# Nanobody contacts on 7,8-dihydroneopterin aldolase

The target is 7,8-dihydroneopterin aldolase from Sphingobacteriaceae.

Target sequence: MLKVALHDVKFYAYHGFYAEEQILGGKYLVDVEVIFNPKKVDDDLVNTVNYEELYSILSAEMKQPRKLLETLVQEMIDQITQKFPFLAQVKIGLKKLNPPLPGEVGYSLVEITWIKEA

Starting nanobody, numbered sequentially along the chain: QVQLQESGGGLVQAGGSLRLSCAASGSDIYKHSLTWYRQAPGKQREWVATMGVFLEDYYASSVEGRFTLSRDNAKNTVYLQMNSLKPEDTAVYYCNLYKKRRQYWGQGTQVTVSS

Computed backbone of the complex, before any changes:
């Protein structure tokens, strides 16, 4: 199986449940990993999932503020699986840097792993 | 406006063959991935096969080796050749095109495989 991934994709966005988050925004890192069985053509592997298309989906979804980060991650998965229905697995992690907690926390994480049913 | 129309469904005995067509208008099929799905009564819609923009074919394990995708760019049409049909292949077959984060669906064509 072939993995195609983007890691630590940086965004500034206005997601979150609290008004401060929605007004001031915050820093986010997105990781995406997709897994599929590649097609061979003339002894070369054909990669039909390029990272530019993955980035385009992440970027478009990050531009639409969401109160719940889980909703945002699920929307990203839905778009990726609709565009590439042949994928075996999609994993998306969304880190919010310096989240609004009383202590010093580097990031919070919401991560969903989608696995195609057998 | 993208429009898809399936054709070629029908009734066939087990072991037989059918060729489905998906004709597109309002967009060139060679620029987008085109996918076949199917839905049997009382079941969830199931992925069948995808033709990518580089003519790479992907098939669900249940149909691999029996179904074959092909494309005619001049007719703006994708074909699904279905061989060695089984009663389990009975479903409404839909073609789907993904463009600019939207899905476009045809109306579906019924395939019925009798035992």
């Amino acid at each position: 199986m072939l993995k195609v991934a983007l890691h630590d994709v940086k965004f500034y966005a206005y997601h979150g449940f609290y008004a401060e988050e929605q007004i001031l925004g915050g820093k986010y890192l997105v990781d995406v990993e997709v897994i599929f069985n590649p097609k061979k053509v003339d002894d070369d592997l054909v990669n039909t999932v390029n990272y530019e298309e993955l980035y385009s989906i992440l970027s478009a979804e990050m531009k639409q503020p969401r109160k719940l980060l889980e909703t945002l991650v699920q929307e990203m998965i839905d778009q990726i699986t609709q565009k590439f229905p042949f994928l075996a697995q999609v994993k998306i992690g969304l880190k919010k840097l310096n989240p609004p907690l009383p202590g010093e926390v580097g990031y919070s994480l919401v991560e969903i792993t989608w696995i195609k049913e057998a | 406006q993208v429009q898809l129309q399936e054709s070629g469904g029908g009734l066939v005995q087990a072991g037989g063959s059918l060729r489905l067509s998906c004709a597109a208008s309002g967009s060139d099929i060679y620029k987008h991935s085109l996918t076949w799905y199917r839905q049997a009564p009382g079941k969830q819609r199931e992925w069948v096969a995808t033709m990518g923009v580089f003519l790479e074919d992907y098939y669900a394990s249940s149909v691999e080796g029996r179904f074959t995708l092909s494309r005619d760019n001049a007719k703006n049409t994708v074909y699904l050749q279905m061989n060695s049909l089984k009663p389990e292949d009975t479903a409404v077959y839909y073609c789907n095109l993904y463009k600019k984060r939207r899905q476009y669906w045809g109306q579906g064509t019924q395939v019925t495989v009798s035992s």

All structures and binding effects here are computed predictions, not measurements.

## CDR2 and position 58

The first mutant carries F54→N, E56→R and Y58→L in CDR2. In the parent sequence (the best design so far), F54 has no steady contact, E56 lies against target K39 and T48, and Y58 touches both of those and F86, hydrogen bonding to T48. Next to the parent, the mutant is predicted to bind far worse. It finds no reliable pose. Arginine may be repelled by target K39, and leucine cannot make the hydrogen bond.

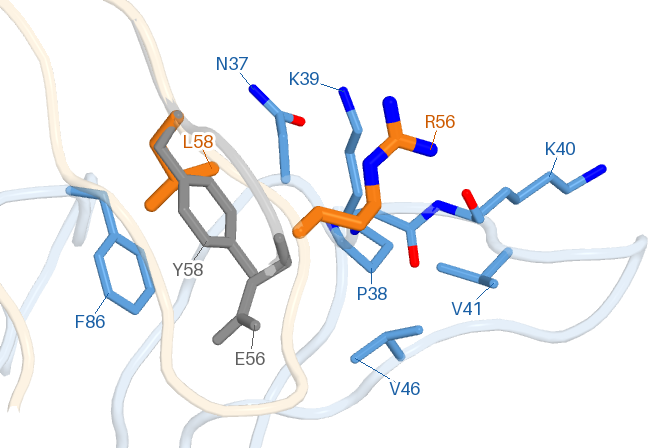
Y58→L and E56→R overlaid on the parent's pose near target K39, V46 and F86, with old side chains gray, new ones orange and target residues blue. Throughout, dashed lines are the polar contacts of just the one model drawn; only those that persist from model to model count as bonds in the text.

Y58→K replaces the same tyrosine, while Y98→F alters a CDR3 residue that hydrogen bonds to target Q79 and rests on Q82 and K83. Predicted binding is far weaker than the parent's. No convincing pose emerges, perhaps because both hydroxyls are gone and a positive charge sits near target K39.

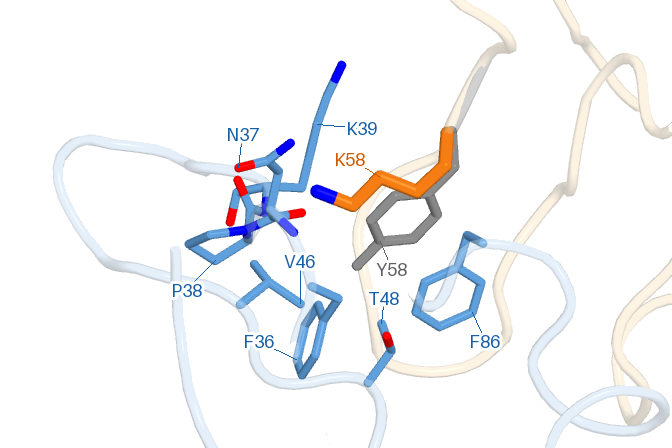
Y58→K overlaid on the parent's pose near target K39, T48 and F86.

Y58→I with Y98→L puts aliphatic side chains at those two contact sites. Computed affinity comes out far behind the parent's. The pose is again uncertain, suggesting that hydrophobicity alone cannot replace this pair of tyrosines.

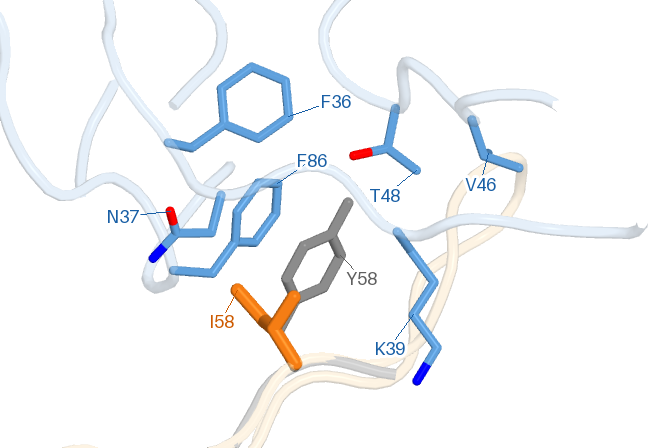
Y58→I overlaid on the parent's pose near target K39, T48 and F86.

## CDR1 and the target's K83–F86 stretch

S33→N changes a CDR1 serine that only grazes K83 on a target helix. The target is predicted to associate more readily with this mutant, which becomes the parent sequence. N33 hydrogen bonds to the backbone of target K83, probably because the longer amide reaches where serine cannot. Binder F54 also gains contact with target V46 and binder E56 a hydrogen bond to T48, while binder Y58 loses its packing on T48.

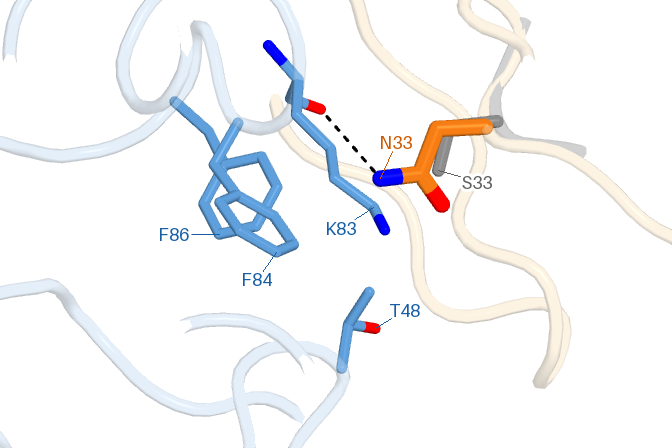
S33→N beside target K83, F84 and F86.

The next mutant combines T35→L, E56→N and R101→M. T35 in CDR1 rests on target P85, E56 touches K39 and bonds to T48, and R101 in CDR3 lies on A60 and Q79. It is modelled to bind far worse than the parent. L35 keeps P85, and M101 touches A60, E61 and Q79, but N56 only brushes V46 and N47, and binder Y58 leaves K39. A loosened CDR2 is a plausible cause, though no mutation is isolated.

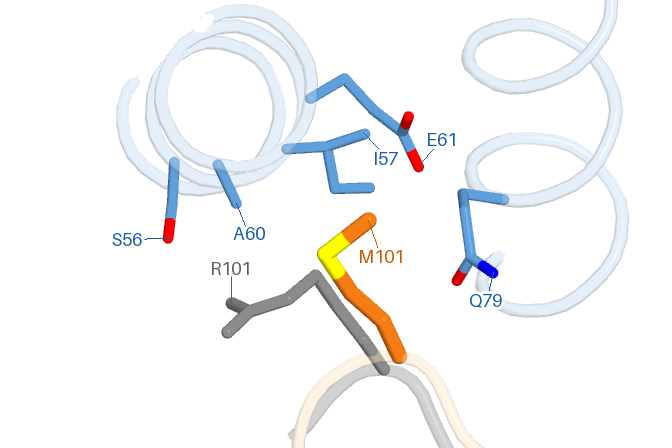
R101→M beside target A60, E61 and Q79.

## The CDR2 and CDR3 sides of the site

E56→V removes the glutamate bonded to target T48, and Q103→N shortens a CDR3 residue lying on target Q82. Expected binding is weaker than the parent's. V56 packs against K39, V46 and T48, and N103 hydrogen bonds to Q82, while binder F54 loses V46. Valine may bury too little surface to repay the lost hydrogen bond, but Q103→N could equally be responsible.

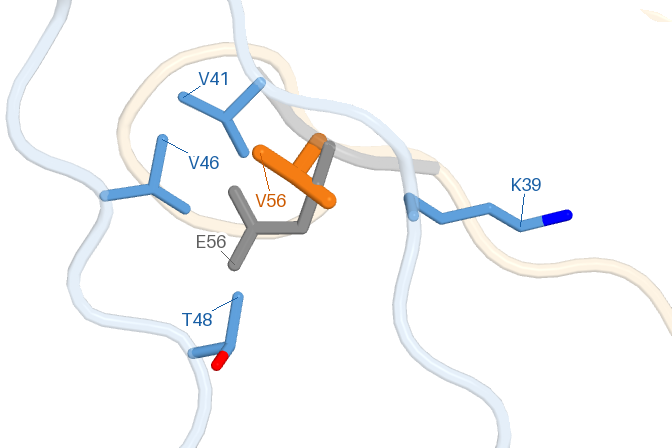
E56→V among target K39, V41, V46 and T48.

T50→K, G52→Q and Y98→L come together. In CDR2, T50 sits on target F86 and G52 skims T48, while Y98 holds Q79, Q82 and K83. Predicted affinity falls far behind the parent's. No dependable pose results. Burying lysine against a phenylalanine is likely costly, as is losing the tyrosine.

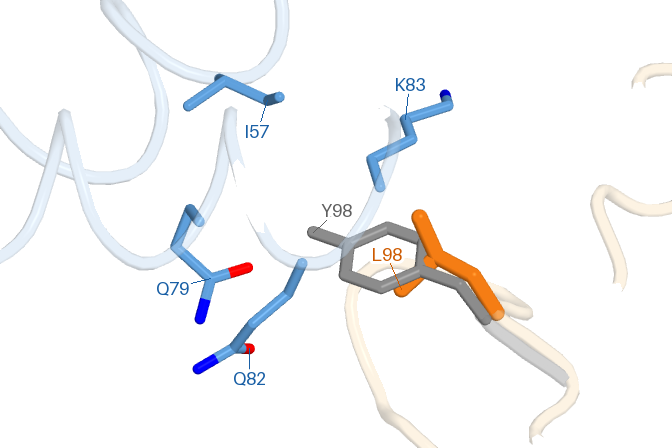
Y98→L overlaid on the parent's pose near target Q79, Q82 and K83.

T35→S, Y98→I and R101→F change the residues on target P85, on Q79–K83, and on A60 and Q79, respectively. The target is expected to associate far less readily with this mutant than with the parent. Without a settled pose the cause is unclear, although Y98 is again missing.

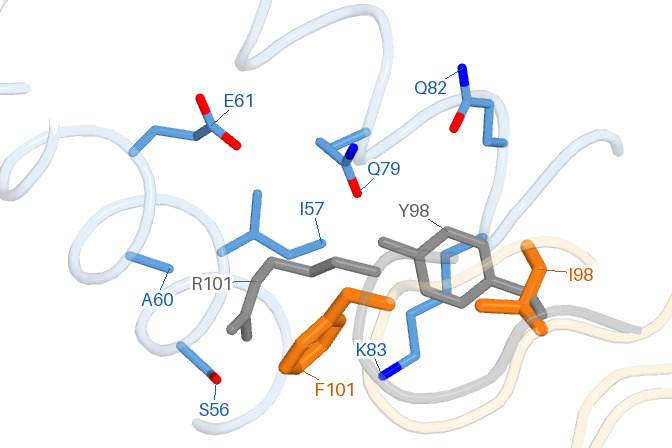
R101→F and Y98→I overlaid on the parent's pose near target A60, Q79 and K83.

T50→S removes just a methyl group from the residue on target F86. Next to the parent, the mutant is predicted to bind worse. S50 makes only glancing contact with P85 and F86, so the methyl probably fills useful space on this hydrophobic patch. Binder D57 gains a salt bridge to target K39, but binder F54 loses V46 and binder E56 its bond to T48.

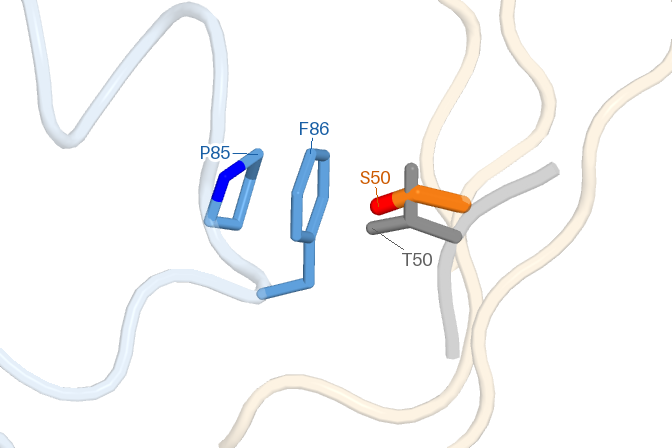
T50→S beside target P85 and F86.

F54→W enlarges a ring now lying on target V46 and T48, and Y98→L replaces the partner of target Q79. Computed binding is far weaker than the parent's. The pose cannot be trusted, as with every Y98 replacement so far, so tryptophan's own effect is unknown.

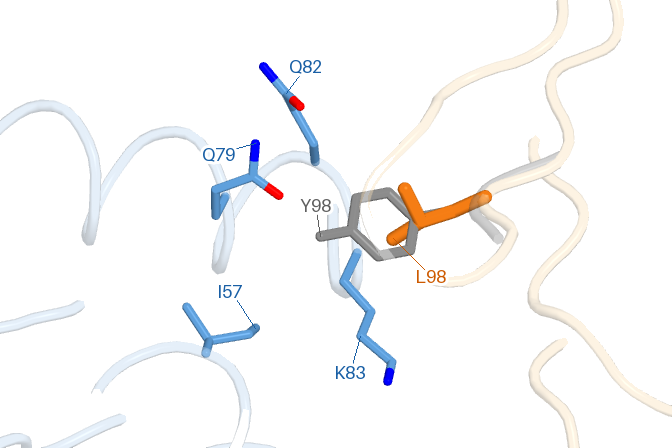
Y98→L overlaid on the parent's pose near target I57, Q79, Q82 and K83.

## Position 101 and the CDR2 loop

R101→Y alone replaces the arginine on target A60 and Q79. Predicted affinity comes out about even, and the parent sequence stays. Y101 lies along helix residues S56, I57 and A60 and hydrogen bonds to the S56 backbone, while its own backbone bonds to target Q79. These gains may merely offset losing a positive charge near target E61.

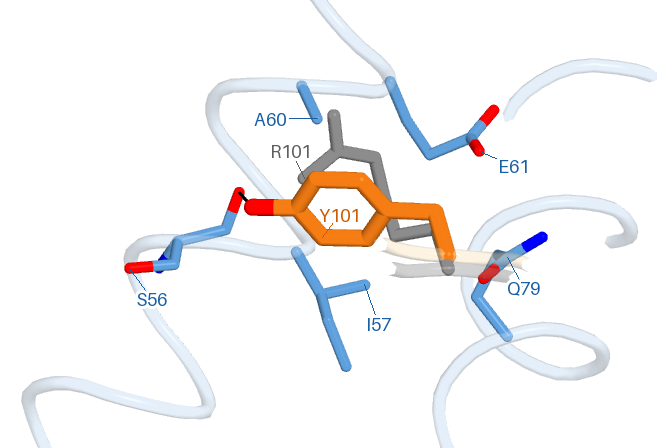
R101→Y beside target S56, I57, A60 and Q79.

D28→S, G52→L and E56→I follow. D28 in CDR1 has no lasting contact, G52 skims target T48, and E56 touches K39 and bonds to T48. The target is predicted to associate more readily with this mutant, the new parent sequence. S28 remains unengaged, L52 packs on T48 and F86, and I56 nestles among K39, V41, V46 and T48. Binder D57 bonds through its backbone to K39, and binder Y58 bonds to the N37 backbone and regains its T48 packing, though binder F54 loses V46. Fuller hydrophobic packing probably helps, but the mutations share the credit.

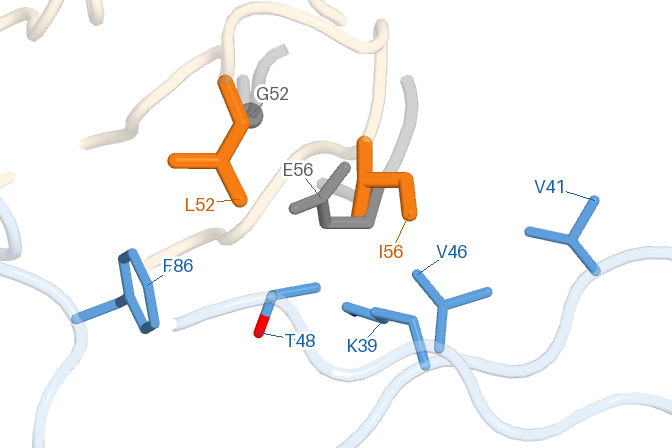
E56→I and G52→L among target K39, V41, V46, T48 and F86.

The next mutant has L52→I, F54→V and R101→V. L52 sits on target T48 and F86, F54 now lacks a steady partner, and R101 lies on A60 and Q79, its backbone bonded to Q79. It is modelled to bind far worse than the parent. I52 keeps the same partners, V54 grazes V46, and V101 touches S56, I57 and A60 but leaves Q79. Neighbouring CDR3 residues gain hydrogen bonds, so the contacts do not readily explain so large a drop.

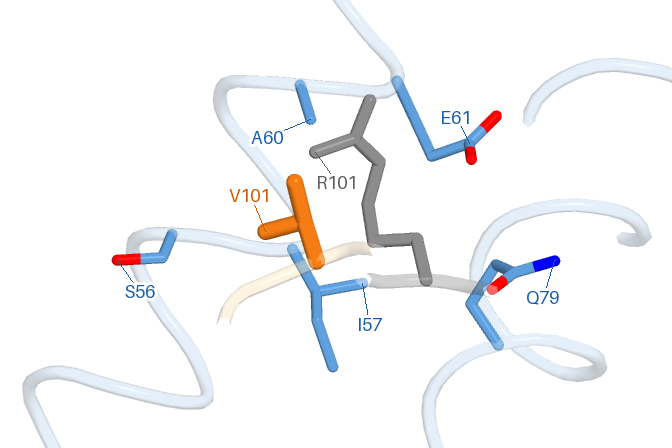
R101→V beside target S56, I57 and A60.

T35→D, I56→K and R101→E place charges at the residues touching target P85, the K39–T48 loop, and A60 and Q79. Predicted binding is far weaker than the parent's. No credible pose is found. Aspartate probably suits the proline poorly, while the new lysine and glutamate may be repelled by target K39 and E61.

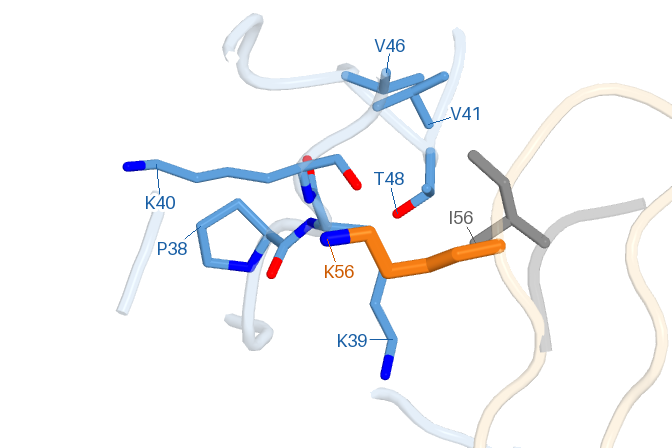
I56→K overlaid on the parent's pose near target K39, V41 and V46.

F54→N changes the unengaged CDR2 ring, and R101→Y again replaces the arginine on target A60 and Q79. Computed affinity comes out ahead, and this becomes the parent sequence. Y101 repeats its earlier helix contacts and hydrogen bonds. N54 just brushes target V46, which binder I56 no longer packs against. Since R101→Y was neutral in an earlier parent, the gain may come from removing an exposed hydrophobic ring, from the revised CDR2 background, or from the combination.

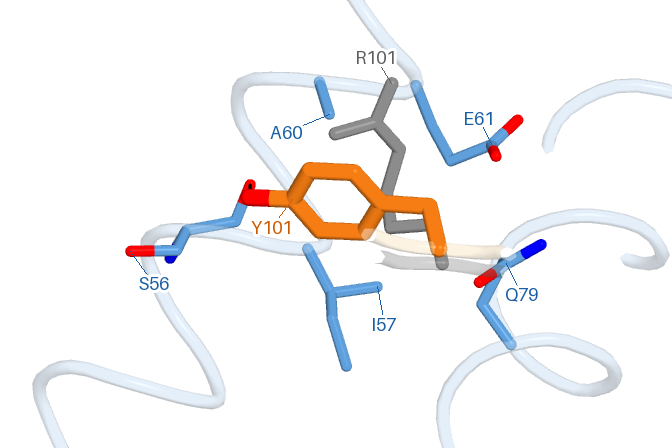
R101→Y beside target S56, I57, A60 and Q79.

## CDR1 and CDR3 margins

K31→T and R102→K change residues with no steady target contact. The target is predicted to associate about as readily with this mutant as with the parent, which is kept. Neither new residue engages the target, which likely explains the indifference.

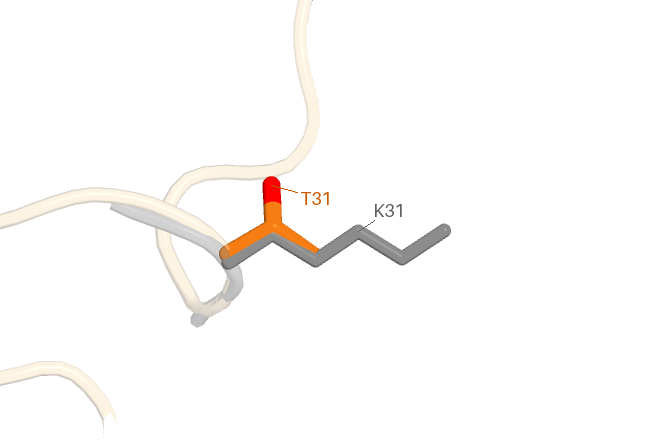
K31→T, with no target residue close enough to be drawn.

## What the target favors

The best design carries D28→S, S33→N, G52→L, F54→N, E56→I and R101→Y. It is predicted to bind far better than the start, with a confidently modelled interface.

Final sequence: QVQLQESGGGLVQAGGSLRLSCAASGSSIYKHNLTWYRQAPGKQREWVATMLVNLIDYYASSVEGRFTLSRDNAKNTVYLQMNSLKPEDTAVYYCNLYKKYRQYWGQGTQVTVSS

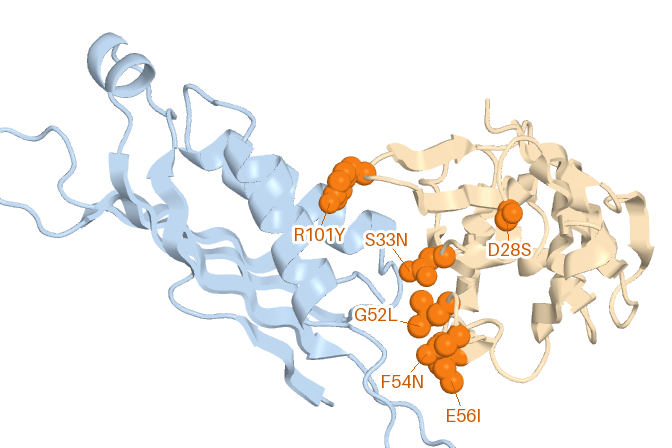
The final complex, with the target pale blue, the binder pale orange and the mutated side chains as orange spheres.

The predictions favor a largely nonpolar cover for target P85 and F86, supplied by binder T35, W47, T50 and L52. Even trimming T50 to serine is unfavorable. At the target's K39–T48 loop, they favor isoleucine at binder position 56, accompanied by L52, with Y58 providing both ring packing and hydrogen bonds.

On the target's helices, they favor binder N33 for its reach to the K83 backbone, Y98 against Q79, Q82 and K83, and tyrosine or arginine at binder position 101 over A60. Binder position 54 can be polar, and positions 31 and 102 tolerate the changes tried.

The models argue against replacing binder Y58 or Y98, placing a positive charge at position 56, or putting charges against the target's P85–F86 patch. Each of these warnings comes from combined mutations, so it is less certain than the single-mutation evidence at positions 33 and 50.